# Mutations at the interface of a nanobody with prefoldin subunit alpha

A leucine on a helix of the target, prefoldin subunit alpha, meets all three binding loops (CDRs) of the starting nanobody. All structures and binding outcomes described here are computed, and none is measured.

Target sequence: MNEKEDVQKKIMEFQILDNNLKMLQERAEMVNQRLEDMHRTKVAIEDLKTTKPNKALIPLGSGNFVYGGIENCEDIIVSVGSDVVIKKKREKAIEVLDVRIKELESNLNTILRQSSAFVMQLEKIQQELESLQK

Starting nanobody: QVQLQESGGGLVQPGGSLRLSCAASGSSFYLSLMGWYRQAPGKQREPVAISDTFGDTVYAEPVKGRFTISRDNAQNKVYLQMNSLKPEDTAVYYCWLFNVLTRAQSWGQGTQVTVSS

A model of the two together, with the target as the first chain:
């Protein structure tokens, strides 16, 4: 009975830690997607400095588009959250993006540190479980 | 498809030092944990040290203070400096990579470390 209770306790601990690692994976995916979007946006803004596209696709809805031209490459309308946008010069918009990129990288750092700790703990519990089942 | 290649194993006397190196090739190293596992004769493979992209580290208790993991993100390499080696450190050491986004693991072929008089 004590040995069966110990095994059941270890299985529960494993399941909790594994679920925590899965949740960290899901958070990492979300943060990484936003980070990649920010990087692509930054590159696009930088490219506007030297190259103005001849055409842009403007969505009409339901997967339909029309060609349009870019009128102003110097001012960028930047989202600051809560459906609020502000107008920034291109260089200032890049600075806003760099701050947000740094914040997202800090979030990923925390997630990776937590993941390392959970991986180590899961491996220890797995070894203890394999030892008890012998 | 990540491939890992270890080097630096060998025979060393107790109290000696070795430095292991592992180079990763393939895709997607940015959000990965890299590190070292070891398997001694007759024992299960166990984690030794883990390093993340941002330089944080985790060590197994038996190696704390003696082993140091470091990571070169530009070259996609990880190193294990092993000091004050003991006979119980004798094992095959495997380079390991864990992709946080996919939970996929990759393993090297291993390098033998033998600590003997």
């Amino acid at each position: 009975m004590n040995e069966k209770e110990d095994v059941q306790k270890k299985i529960m601990e494993f399941q909790i830690l594994d679920n925590n690692l899965k949740m960290l994976q899901e958070r990492a995916e979300m943060v990484n997607q936003r980070l990649e979007d920010m990087h692509r946006t930054k590159v696009a803004i930088e490219d506007l400095k030297t190259t103005k596209p001849n055409k842009a696709l403007i969505p009409l809805g339901s997967g339909n588009f029309v060609y349009g031209g870019i009128e102003n490459c110097e001012d960028i309308i930047v989202s600051v959250g809560s459906d609020v946008v502000i107008k920034k010069k291109r260089e200032k918009a890049i600075e806003v993006l760099d701050v947000r990129i740094k914040e997202l990288e800090s979030n990923l750092n925390t997630i990776l540190r937590q993941s390392s700790a959970f991986v180590m703990q899961l491996e220890k519990i797995q070894q203890e479980l394999e030892s008890l089942q012998k | 498809q990540v491939q890992l290649q270890e080097s630096g194993g060998g025979l060393v006397q107790p109290g000696g030092s070795l430095r292991l190196s592992c180079a990763a090739s393939g895709s997607s190293f940015y959000l990965s944990l890299m590190g070292w596992y070891r398997q001694a004769p007759g024992k299960q493979r166990e984690p030794v040290a883990i390093s993340d992209t941002f330089g944080d580290t985790v060590y197994a208790e038996p190696v704390k203070g003696r082993f140091t993991i470091s990571r070169d993100n530009a070259q996609n390499k990880v190193y294990l400096q092993m000091n004050s080696l003991k006979p119980e450190d004798t094992a095959v050491y495997y380079c390991w990579l864990f992709n946080v986004l996919t939970r996929a693991q990759s393993w090297g072929q291993g390098t033998q470390v033998t600590v003997s008089s």

That leucine is L112. Both chains are numbered sequentially, without an antibody numbering scheme. Every mutation is made in the nanobody, on the running best, which is initially the starting design.

## L33I/I50T/L101Y

L33 in CDR1 rests on target S115, and I50 in CDR2 on target V119 and M120. L101 in CDR3 covers target A28 and E29, with a backbone hydrogen bond to Q25. In this variant, predicted recognition of the target is far poorer than in the running best. No reliable pose emerges, and the three mutations cannot be judged separately.

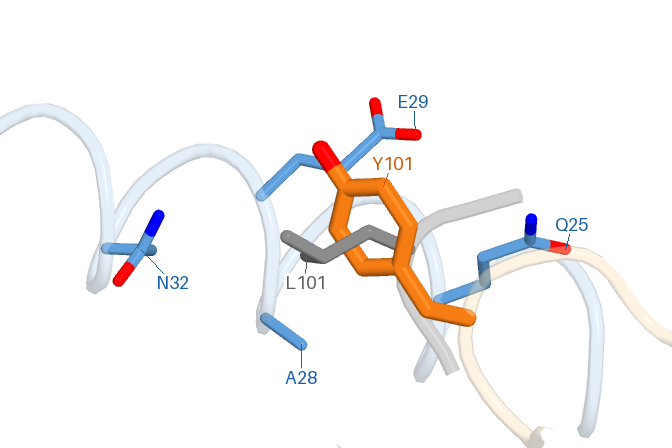
L101Y is shown with the old side chain gray, the new one orange, and target Q25, A28, E29 and N32 blue. These views use one predicted model apiece and draw its polar contacts as dashes; the text goes by what most predictions agree on, which may be fewer bonds.

## F54W

F54 in CDR2 lies against target L108, N109 and L112. Consider tryptophan here, which is predicted to worsen binding greatly. The complex cannot be modelled confidently, but the larger ring may fit poorly against the helix.

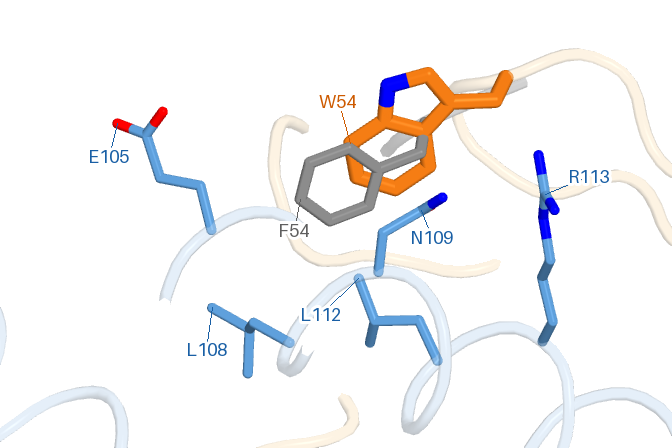
F54W is shown with target E105, L108, N109, L112 and R113.

## I50P

Proline replaces I50, which contacts target V119 and M120. Against the running best, computed binding is far worse. The new contacts are uncertain, although proline lacks a backbone NH and may disturb the strand leading into CDR2.

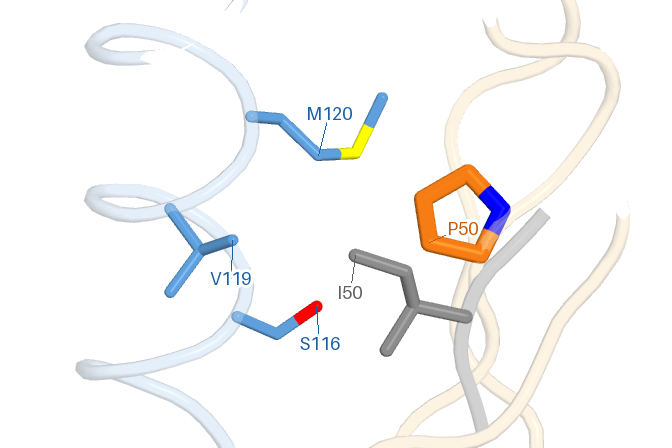
I50P is shown with target S116, V119 and M120.

## R103N

R103 in CDR3 forms a salt bridge with target D18 and leans on Q25. Next to the running best, the asparagine variant is predicted to bind far worse. Its placement is unresolved, but a short, neutral side chain presumably cannot replace the ion pair.

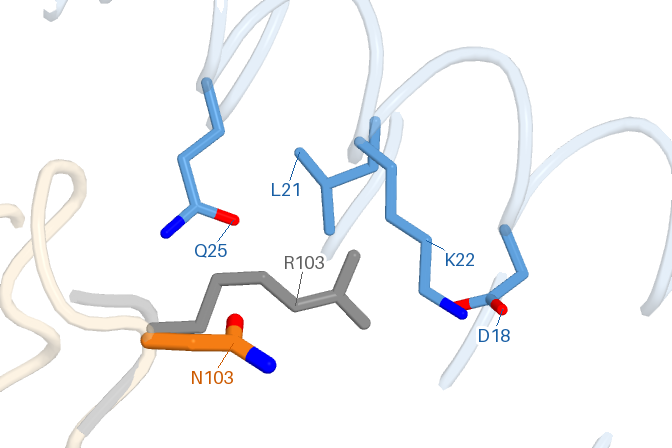
R103N is shown with target D18, L21, K22 and Q25.

## Y30S/R103K

Y30 in CDR1 touches target L35 and L108, while R103 pairs with target D18. In this variant, modelled recognition is far poorer, with no dependable pose. Lysine keeps the charge, so its different geometry, the loss of the tyrosine ring, or both may be responsible.

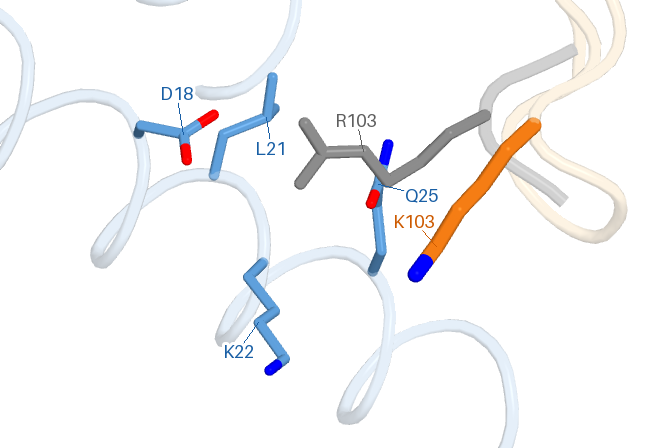
R103K is shown with target D18, L21, K22 and Q25.

## L31V/L33Y/F54L

L31 in CDR1 contacts target N32, L108 and L112. Binder F54 shares those two leucines, and L33 meets target S115. These mutations together are expected to weaken binding sharply. No trustworthy pose is available, but resizing three side chains may spoil the fit around target L112.

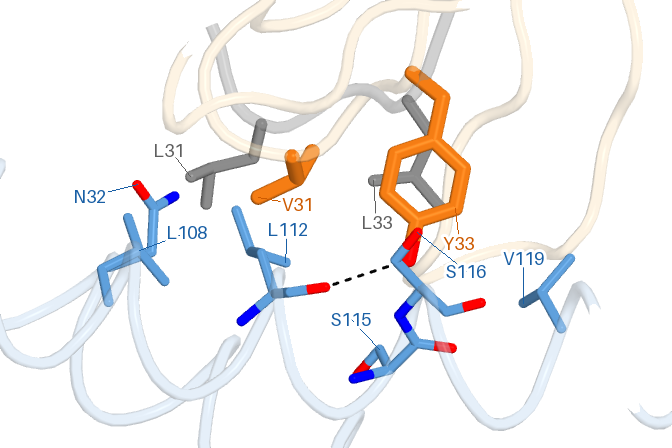
L33Y and L31V are shown with target N32, L108, L112, S115, S116 and V119.

## F54W/T102N

F54 covers target L108, N109 and L112, whereas T102 in CDR3 only grazes target Q25. Computed binding falls far below that of the running best, again without a settled pose. F54W is similarly damaging alone, so it may suffice to explain the result.

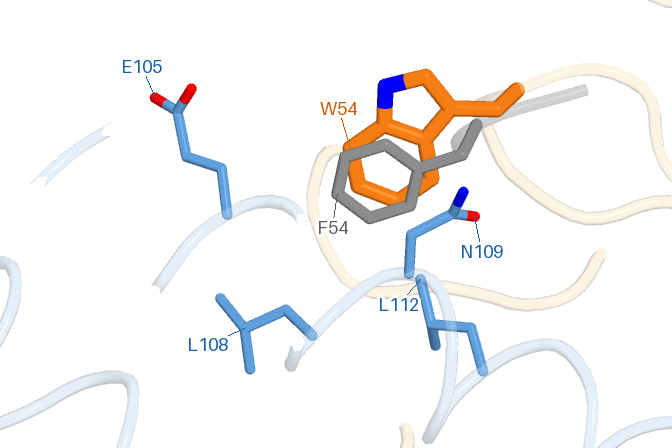
F54W is shown with target E105, L108, N109 and L112.

## D52N

D52 in CDR2 sits on target L112 and hydrogen bonds to the backbone of R113. Next to the running best, the asparagine variant is predicted to bind better, and it is carried forward. N52 stays on target L112 and hydrogen bonds to N109, while binder I50 loses contact with target V119. A neutral amide is probably cheaper to bury beside a leucine than a carboxylate is.

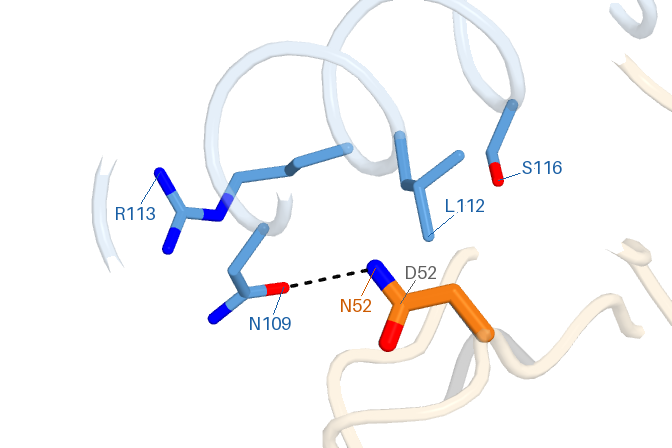
D52N is shown with target N109, L112, R113 and S116.

## T53G

T53 in CDR2 makes only marginal contact with target L112. In the glycine variant, predicted recognition is far poorer than in the running best. G53 brushes the same residue, so the contacts do not explain the loss.

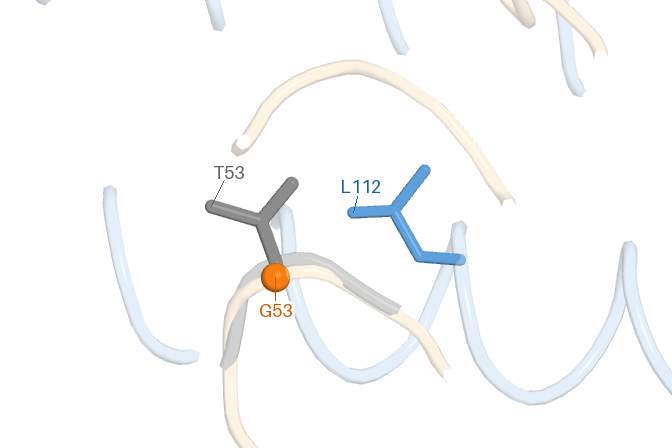
T53G is shown with target L112.

## N52R/V100I

N52 hydrogen bonds to target N109, and both it and V100 in CDR3 touch target L112. Consider this pair of mutations, which leaves modelled binding about the same and is not retained. R52 contacts target L112 and hydrogen bonds to S116, but lies against the like-charged R113. I100 additionally reaches target L24, Q25 and A28.

Elsewhere, binder R45 gains a salt bridge to target E123 and R103 a hydrogen bond to target Q25, while L33 and V58 lose target S115 and M120, respectively. These gains and losses may cancel.

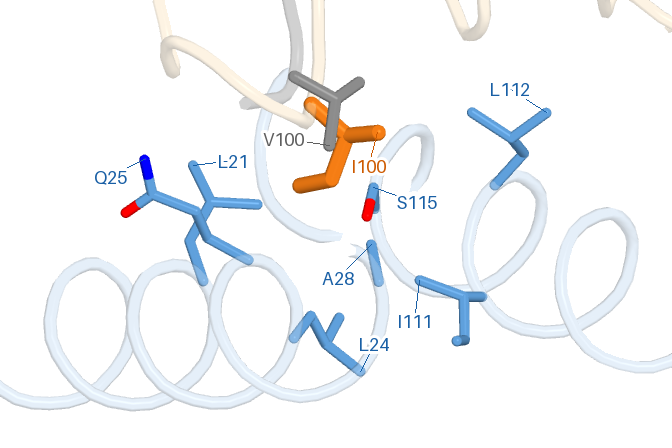
V100I is shown with target L21, L24, Q25, A28, I111, L112 and S115.

## N52I/V58M/Q105Y

N52 engages target N109 and L112, V58 in CDR2 touches target M120, and Q105 in CDR3 has no persistent partner. Against the running best, computed binding improves, and all three mutations are kept. I52 lies on target L112 and R113, M58 on target R113 and S116, and Y105 on target V119.

Binder L31 also gains contact with target L112, and the polar links from R45 to target E123 and from R103 to target Q25 appear here too. Broader nonpolar coverage of the helix probably helps, although no single mutation can be credited.

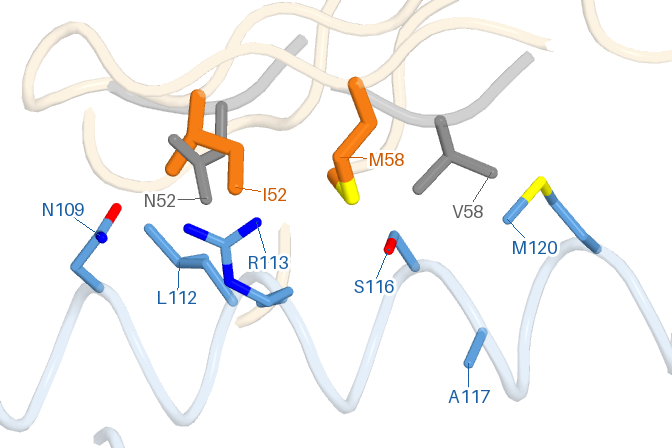
N52I and V58M are shown with target N109, L112, R113, S116, A117 and M120.

## T53G/F98Y

T53 skims target L112, and F98 in CDR3 contacts target L21 and V119. Next to the running best, this variant is predicted to bind better, and both mutations are carried forward. G53 only grazes target N109, Y98 keeps target V119 but not L21, and binder M58 gains target M120.

T53G alone is strongly unfavorable in the earlier design, so F98Y may outweigh it, or neighbors such as I52 may alter its effect. The contacts do not settle which.

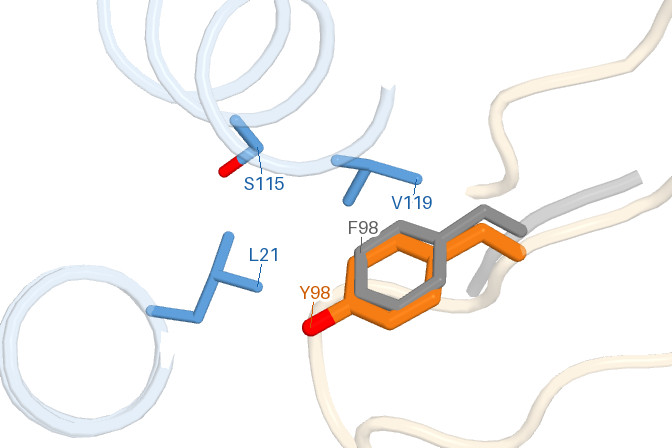
F98Y is shown with target L21, S115 and V119.

## L33A/M58T/V100I

L33 now spans target L112, S115 and S116, M58 meets target R113 and M120, and V100 touches target L112. In this variant, predicted recognition is poorer than in the running best. A33 retains only target L112, and T58 has no lasting contact. Binder L31 and F54 lose target L112, and Y37 loses target E123.

I100 again reaches target L24, Q25 and A28, and Y105 gains a hydrogen bond to target Q126. The packing surrendered by the two smaller side chains plausibly outweighs these additions.

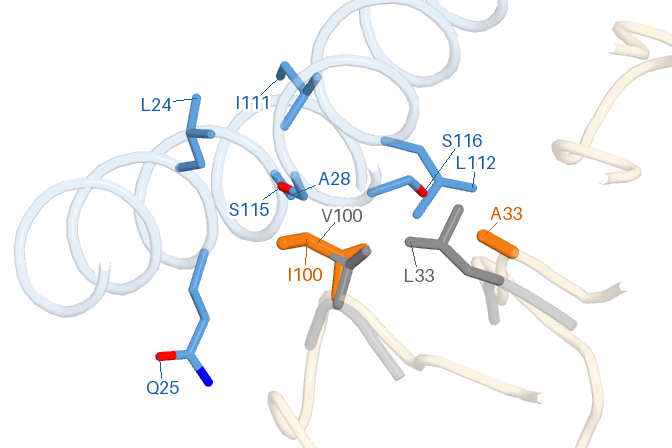
V100I and L33A are shown with target L24, Q25, A28, I111, L112, S115 and S116.

## Y30L

In the running best, Y30 rests on target N32 and hydrogen bonds to it. Consider leucine here, which leaves predicted binding roughly unchanged and is not adopted. L30 makes only glancing contact with target N32 and E36, suggesting that the tyrosine's hydrogen bond contributes little in this design.

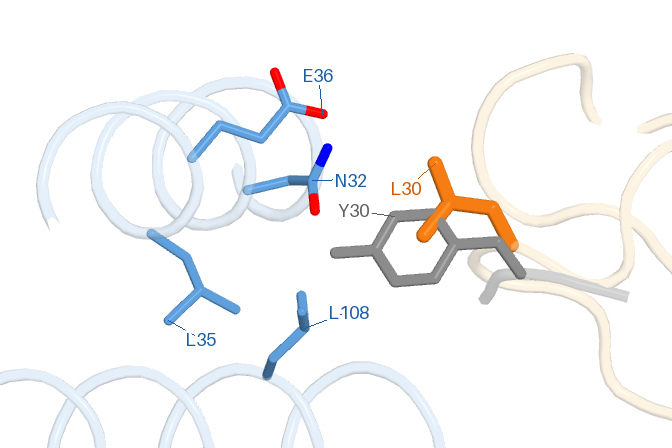
Y30L is shown with target N32, L35, E36 and L108.

## D56S

D56 in CDR2 hydrogen bonds to target N109 and forms a salt bridge with R113. With serine, computed binding is about equivalent, and the running best stands. S56 preserves the hydrogen bond but not the salt bridge, whose attraction may barely repay the cost of shedding water.

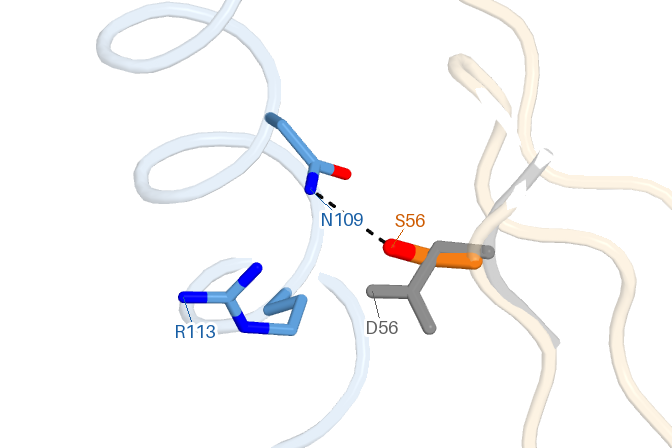
D56S is shown with target N109 and R113.

## D52I/T53G/V58M/F98Y/Q105Y

The best design overall carries these five mutations. It has a confidently modelled interface and is predicted to bind far better than the start.

Final nanobody: QVQLQESGGGLVQPGGSLRLSCAASGSSFYLSLMGWYRQAPGKQREPVAISIGFGDTMYAEPVKGRFTISRDNAQNKVYLQMNSLKPEDTAVYYCWLYNVLTRAYSWGQGTQVTVSS

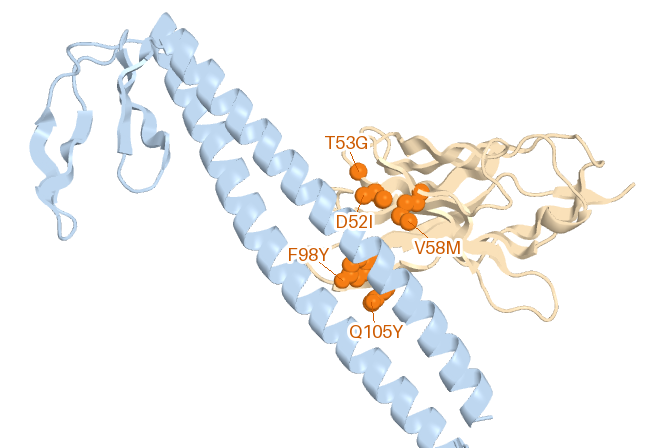
The whole final complex is shown with the target pale blue, the nanobody pale orange, and side chains that differ from the start as orange spheres.

The predictions favor a largely nonpolar surface along the target helix from L108 to M120. Binder L31, L33, I52, F54 and V100 surround target L112. The binder's aromatic W96, Y98 and Y105 cover target V119, and I50 and M58 meet target M120. Position 52 does best with an uncharged residue. Binder arginines flank this core, with R103 paired to target D18 and framework R45 to target E123. Positions 30 and 56 appear more permissive, accepting leucine and serine, respectively.

The predictions argue against proline at binder position 50, tryptophan at 54, asparagine at 103, and probably smaller side chains at 33 and 58 together. Glycine at 53 calls for caution, since it fares well only in combination with other mutations.